# Mutations at the interface of a minibinder and a GFA family protein

An N-terminal methionine marks the site examined here on the target, a GFA family protein from an unclassified Salinisphaera. The binder is a miniprotein of 90 residues. All structures and outcomes described here are computed, and none is measured.

Target sequence: MIEGGCLCGAVRYAIAGALADIQVCHCRSCQKAQGTAFATNIPVARDCFEWRRGQAEICDYESSPGKHRLFCGRCGSPLISRRDDAPDAARVRAGTLDAPVHARIASQAFVAETPCWWPPAADVVCFDGARSETGG

Starting binder sequence: SGEEAAAQAASVEEAVRLLRAIRAIAEEEGGDEAKLKELVRQYLEALRRMKERFGEAMREKVQFFARKLLRLRKKYPKVPDVDFDESLLQ

Modelled complex:
Amino acid sequence: MIEGGCLCGAVRYAIAGALADIQVCHCRSCQKAQGTAFATNIPVARDCFEWRRGQAEICDYESSPGKHRLFCGRCGSPLISRRDDAPDAARVRAGTLDAPVHARIASQAFVAETPCWWPPAADVVCFDGARSETGG
Amino acid sequence: SGEEAAAQAASVEEAVRLLRAIRAIAEEEGGDEAKLKELVRQYLEALRRMKERFGEAMREKVQFFARKLLRLRKKYPKVPDVDFDESLLQ
């Protein structure tokens, strides 16, 4: 089992499947939600994910219609996001996983919104806006 | 081995696929109860095969998916009363 949680340990989760690679988002909402230049997201199937501890401590903030950002109400650690129009996946914050994390960054979205103090990695597929849905 | 790791991953993917199908019918008004019962039987058989083939290496994952079914049954009472092997939780 792959496990993770918040900074204070009040909220814990487990993942039964293998980790997908990391999708980075540089959009302004992600910057504000994370307090960094980007968010790191690992898509996890709903049925591979469970809360193990502290579900009552989780705060759910709907940052835009149908987009939910879940974080620990005790320490503020961002944990996952989910979308109402894609209910079969949770997007897990890679930094909340217990080490070691073997996943790699596969893509970076919204690189046009990257703050001037943080350049995106040059060796990774970049999108000026949202990640492309093209087949492949 | 690489082949054993791939077989373990495939068994997890099968469990996820079956559980997703069970939930889809359970959430559906007027869902096909006969299909639901057959899918639950297939799911439990898949978990039993996972335990028998991989033993301790997959014990925690078998327990995880067994608990997923029990929670789903509590949320959706039309999911059949399951005569599942309690050893799946051990």

In the binder's first helix, L19, R20, R23 and E27 face target R46, D47 and D88. In its third helix, F64 lies across target M1, A16, C48, F49 and E50, F65 touches target A16, and R67 and R71 pair with target E50. Each candidate is made by mutating the baseline, the best binder so far, and is compared with it.

## K68L

K68L, in helix 3, is disfavored by the calculation. The lysine donates a hydrogen bond to the backbone of target F49, which a leucine side chain cannot do. That loss may be the cause, although the candidate cannot be placed reliably on the target. K68 stays.

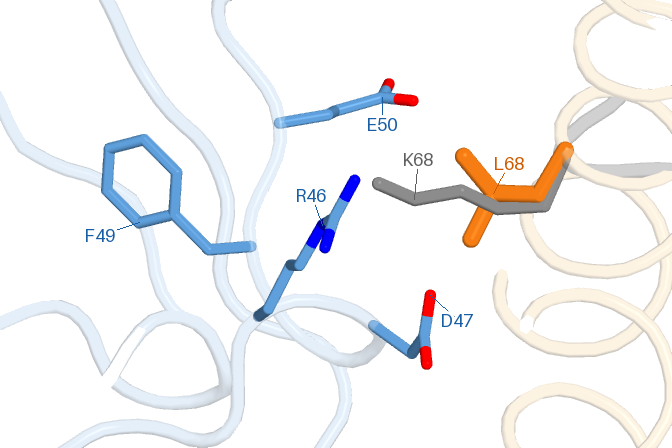
K68L overlaid on the earlier design's pose, with the old side chain in gray, the new in orange, and target R46, D47, F49 and E50 in blue. These views use one predicted model apiece and draw its polar contacts as dashes; only those that persist from model to model count as bonds in the text.

## K61E

With K61E, the modelled interaction gets much stronger, and this candidate becomes the baseline. The helix 3 lysine only grazes target M1 and A16, whereas glutamate rests against M1 and hydrogen bonds to its backbone. A carboxylate can accept a bond from a backbone NH group, which probably explains the preference. Elsewhere, binder V12 gains contact with target G17, while binder E27 loses its salt bridge to target R46 and binder E60 is no longer near the like charge of target E3.

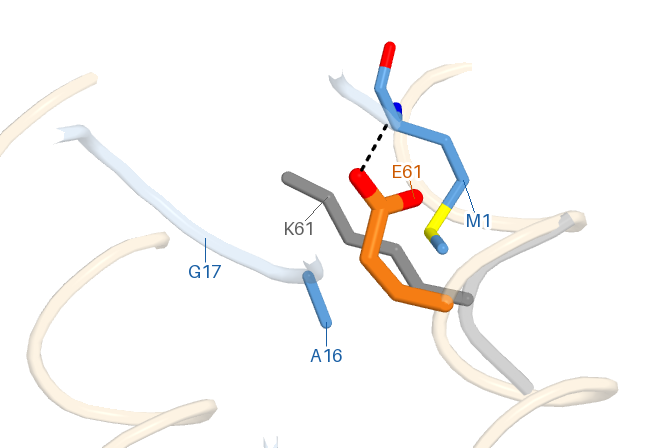
K61E with target M1, A16 and G17.

## R23K

R23K, in helix 1, is predicted to be tolerated, with essentially no change. Lysine keeps the salt bridge to target D47 and sheds the contact with target R46, so lost packing may offset reduced repulsion. Binder E61 gains contact with target A16, and binder F64 leaves target F49. The baseline keeps R23.

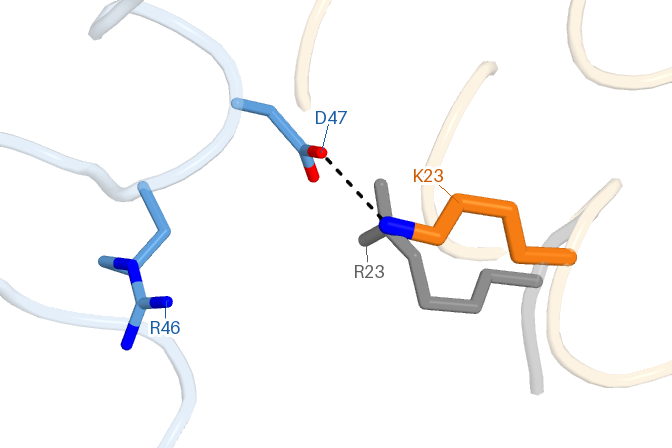
R23K beside target R46 and D47.

## R23W

The calculation strongly disfavors R23W. Tryptophan cannot replace arginine's salt bridge to target D47, and its rigid ring may be hard to accommodate. No dependable binding geometry emerges to show which matters more, and the mutation is dropped.

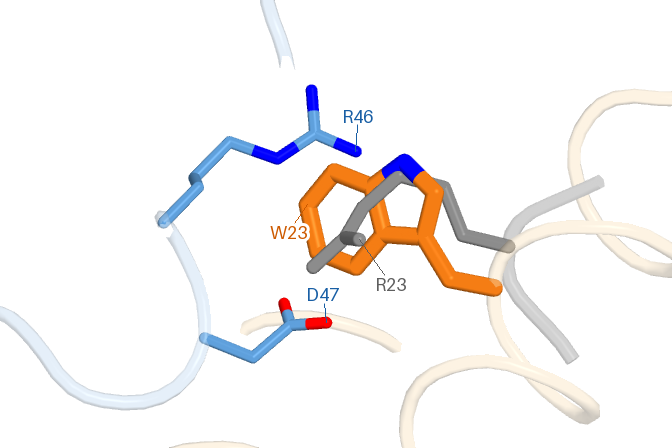
R23W near target R46 and D47.

## R23A, E61D and K68R

Together, R23A, E61D and K68R weaken the modelled interaction and are not kept. A23 gives up target R46 and D47. D61 hydrogen bonds to the backbones of target M1 and G17 but no longer packs against M1, while R68 trades the bond to target F49 for a salt bridge to D47. Binder R20 adds bonds to target D47 and D88, and binder F64 loses target F49. No single mutation can be blamed.

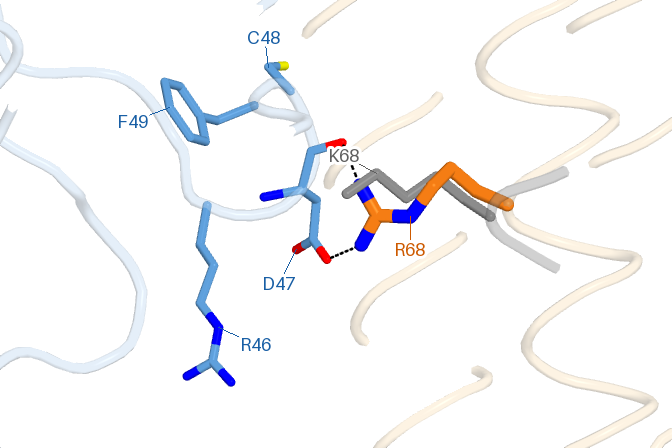
The K68R mutation with target R46, D47, C48 and F49.

## L19V

L19V, in helix 1, is predicted to be advantageous and enters the baseline. Both side chains lie against target D47, but the shorter valine may let its neighbors settle closer. Binder V16 now touches D47 as well, binder E61 reaches target A16, and binder K68 exchanges its bond to the target F49 backbone for a salt bridge with D47.

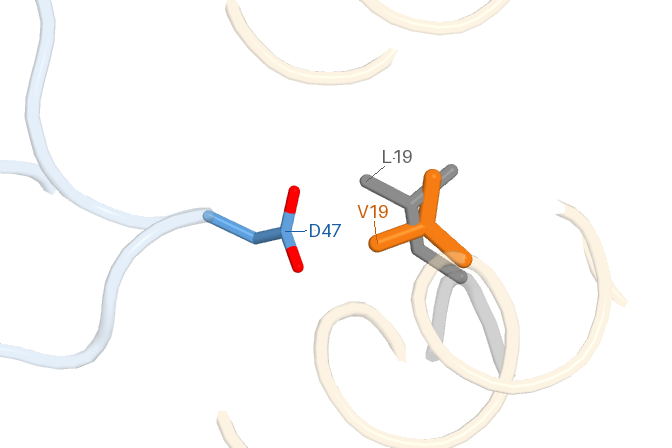
L19V next to target D47.

## R20L

R20L is predicted to be severely damaging and is discarded. This helix 1 arginine both lies against target D88 and pairs with its charge. Leucine offers only a nonpolar surface, a likely poor match for a carboxylate, and the candidate has no well-defined position on the target.

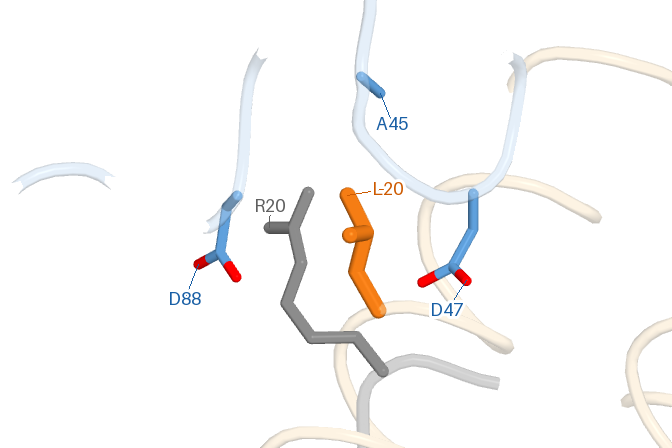
R20L with target A45, D47 and D88.

## R71V

R71V makes the modelled interaction much weaker. Arginine reaches from helix 3 to form a salt bridge with target E50, while valine makes no lasting contact. Binder E60 gains a salt bridge to target R52 but also nears the like charge of target E3. The lost pairing with E50 is the likeliest cause, and R71 is retained.

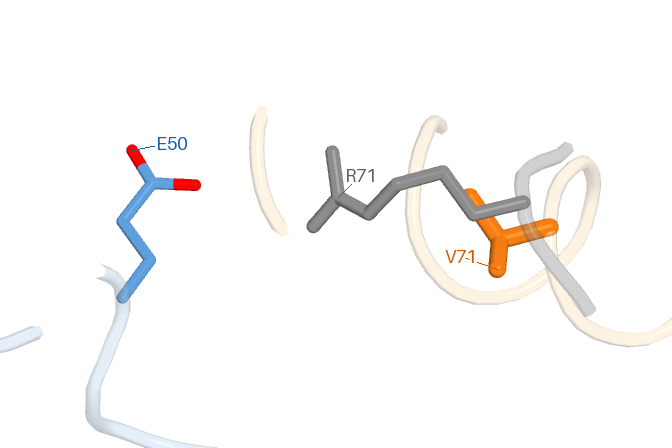
R71V and target E50.

## R20Y

The calculation disfavors R20Y. Tyrosine still touches target D88, but a hydrogen bond replaces the salt bridge, suggesting that a neutral donor is an incomplete substitute for a positive charge. Binder E60 again approaches target E3 and pairs with target R52. The baseline stands.

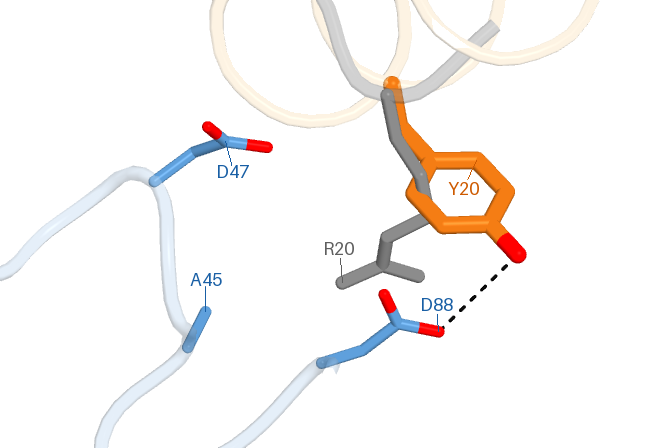
R20Y alongside target A45, D47 and D88.

## R20K, R23K and E60K

The combination of R20K, R23K and E60K is favored by the calculation and becomes the baseline. K20 preserves the packing and salt bridge with target D88. K23 pairs with target D47 without crowding the positive target R46, and K60, in helix 3, touches target M1 as glutamate did. Less repulsion and a more positive binder may suit this acidic site, but the gain cannot be assigned to one mutation. R23K alone was neutral on an earlier baseline.

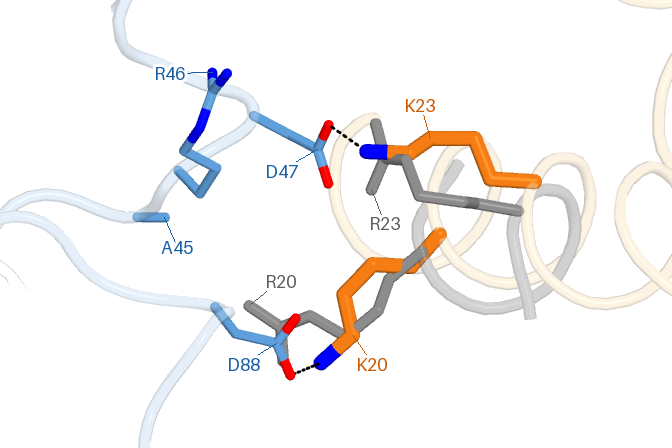
R20K and R23K with target A45, R46, D47 and D88.

## E61R

With E61R, the modelled interaction weakens sharply. In the baseline, glutamate hydrogen bonds to the backbones of target M1 and G17 and nestles against target M1 and A16. Arginine reverses the charge and its side chain cannot accept such bonds, which may be why no trustworthy complex is predicted. E61 stays.

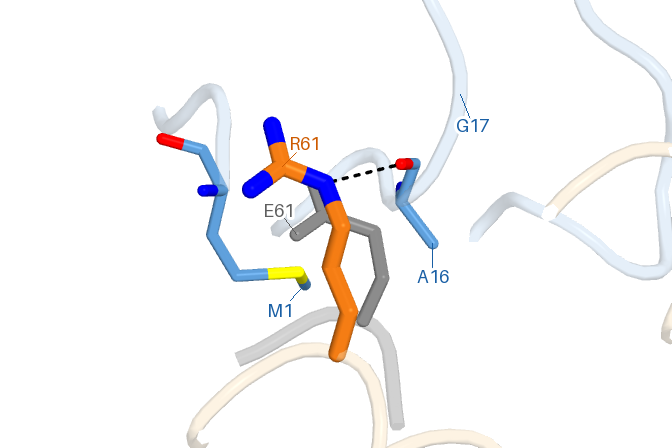
E61R near target M1, A16 and G17.

## K68R

K68R on its own is predicted to be damaging and is set aside. Both residues lie against target D47 and form a salt bridge with it, so the contacts do not explain the difference.

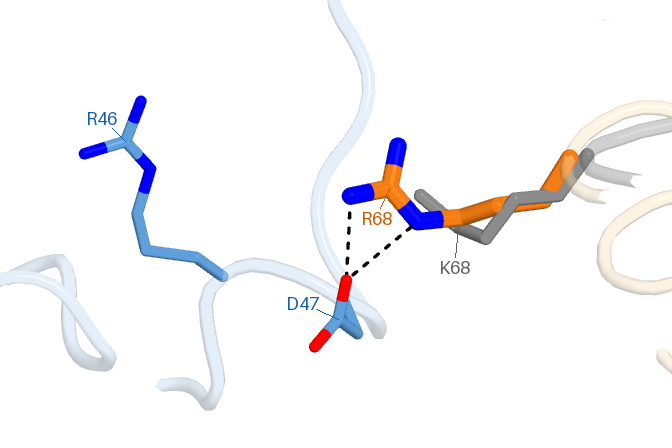
K68R beside target R46 and D47.

## K20I

K20I weakens the modelled interaction. The packing and salt bridge with target D88 disappear, and isoleucine only brushes target D47. As with leucine, a nonpolar side chain seems ill suited to these acidic neighbors. K20 is kept.

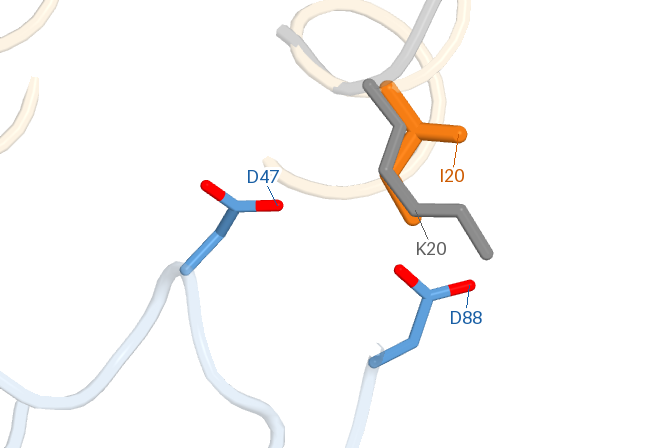
K20I with target D47 and D88.

## K23Q

K23Q is heavily disfavored by the calculation and is not adopted. Lysine forms a salt bridge with target D47, which glutamine scarcely reaches. Since arginine and lysine perform alike here, positive charge appears to matter more than polarity alone.

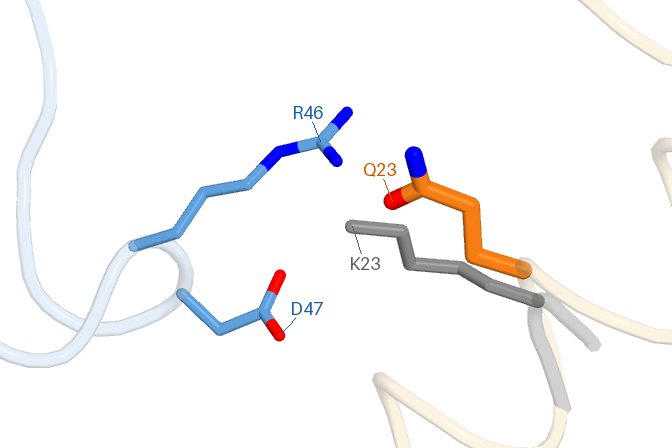
K23Q next to target R46 and D47.

## K20R, R67N and P77G

K20R, R67N and P77G together are predicted to be tolerated, with no clear gain or loss. R20 keeps the contacts with target D88, adding a bond to its backbone and a salt bridge to target D47. Binder R67 has no persistent target contact in this baseline, nor does N67 or either residue at loop position 77. The extra bonds bring no net benefit in this combination, and the baseline is unchanged.

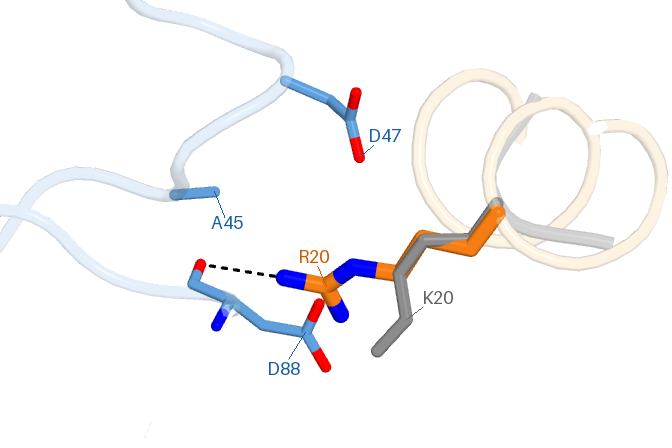
The K20R mutation with target A45, D47 and D88.

## K20N, K60Y and E61W

Combining K20N, K60Y and E61W is predicted to be highly damaging. The mutations remove the charge paired with target D88 and the carboxylate bonded to target M1 and G17, and put large rings at positions that touched M1. The candidate's placement is uncertain and the effects cannot be separated. None is carried forward.

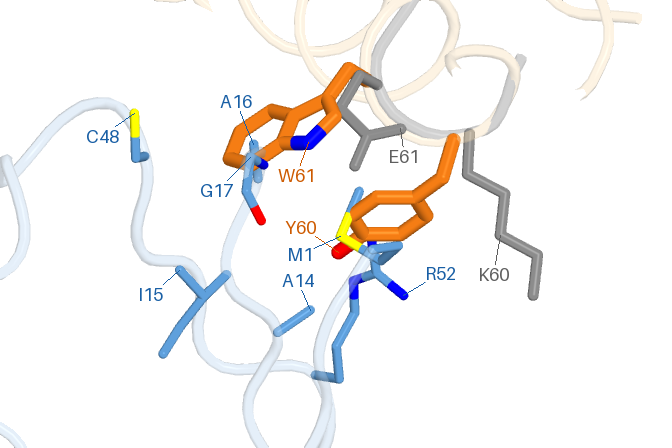
E61W and K60Y overlaid on the earlier design's pose, with target residues including M1, A16, G17 and R52.

## K20H

K20H is disfavored by the calculation and is dropped. Histidine hydrogen bonds to target D88 but lacks lysine's packing and salt bridge. Being shorter and mostly uncharged at neutral pH, it probably complements the aspartate less well.

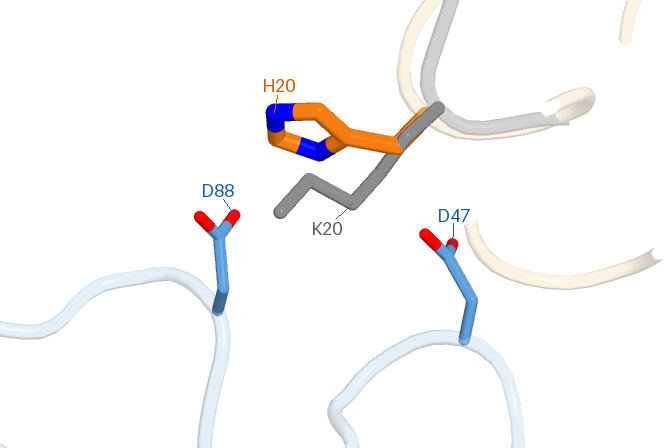
K20H near target D47 and D88.

## E13A

E13A leaves the modelled interaction about the same. Neither side chain at this helix 1 position makes sustained contact with the target, consistent with the lack of effect. The baseline keeps E13.

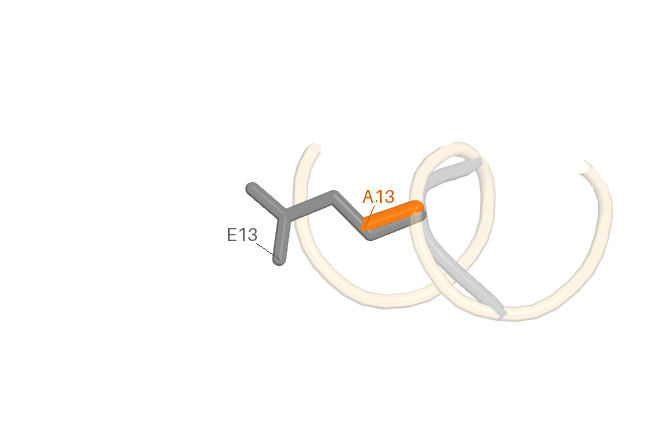
E13A, with no target residue close enough to be drawn.

## E61K

The calculation strongly disfavors E61K, and the baseline stands. Restoring the starting lysine removes the acceptor for the backbones of target M1 and G17, and the binder can no longer be positioned reliably. This mirrors K61E and agrees with E61R.

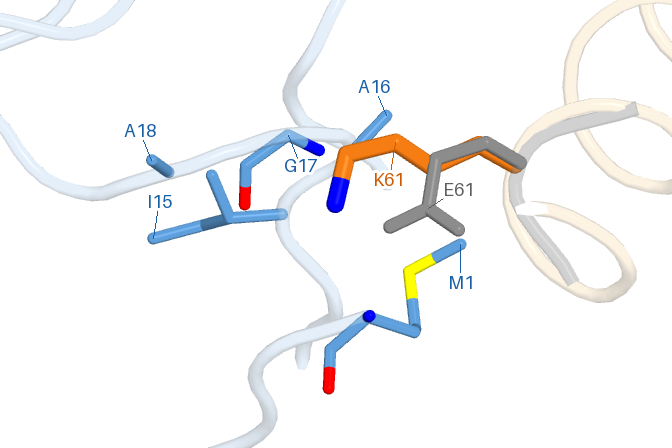
E61K overlaid on the earlier design's pose, with target M1, I15, A16, G17 and A18.

## The design with L19V, R20K, R23K, E60K and K61E

The best design carries these five mutations. The calculation favors it greatly over the start and predicts its interface with confidence.

Final binder sequence: SGEEAAAQAASVEEAVRLVKAIKAIAEEEGGDEAKLKELVRQYLEALRRMKERFGEAMRKEVQFFARKLLRLRKKYPKVPDVDFDESLLQ

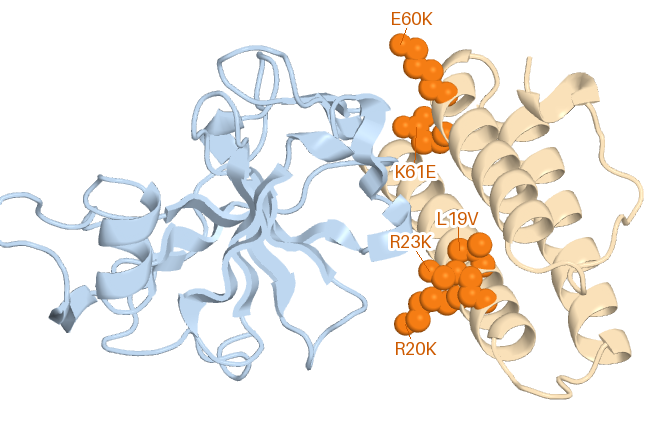
The whole final complex, with the target pale blue, the binder pale orange, and side chains that differ from the start as orange spheres.

The predictions favor a binder that offers a carboxylate to the backbone of target M1 and G17, and positive charges to the site's acidic side chains. Glutamate at binder position 61 fills the first role and gives the largest predicted gain. For the second, lysine or arginine at binder positions 20 and 23 pairs with target D88 and D47 respectively, binder K68 also pairs with D47, and binder R71 pairs with target E50.

Nonpolar packing completes the modelled interface. Valine is preferred to leucine at binder position 19, against target D47. Binder F64 covers target M1, A16, D47, C48 and E50, with binder F65 also on A16, although neither phenylalanine is tested by mutation.

The predictions argue against a positive residue at binder position 61, against leucine or arginine at 68, and against the uncharged replacements tried at 20, 23 and 71, even those that still form a hydrogen bond.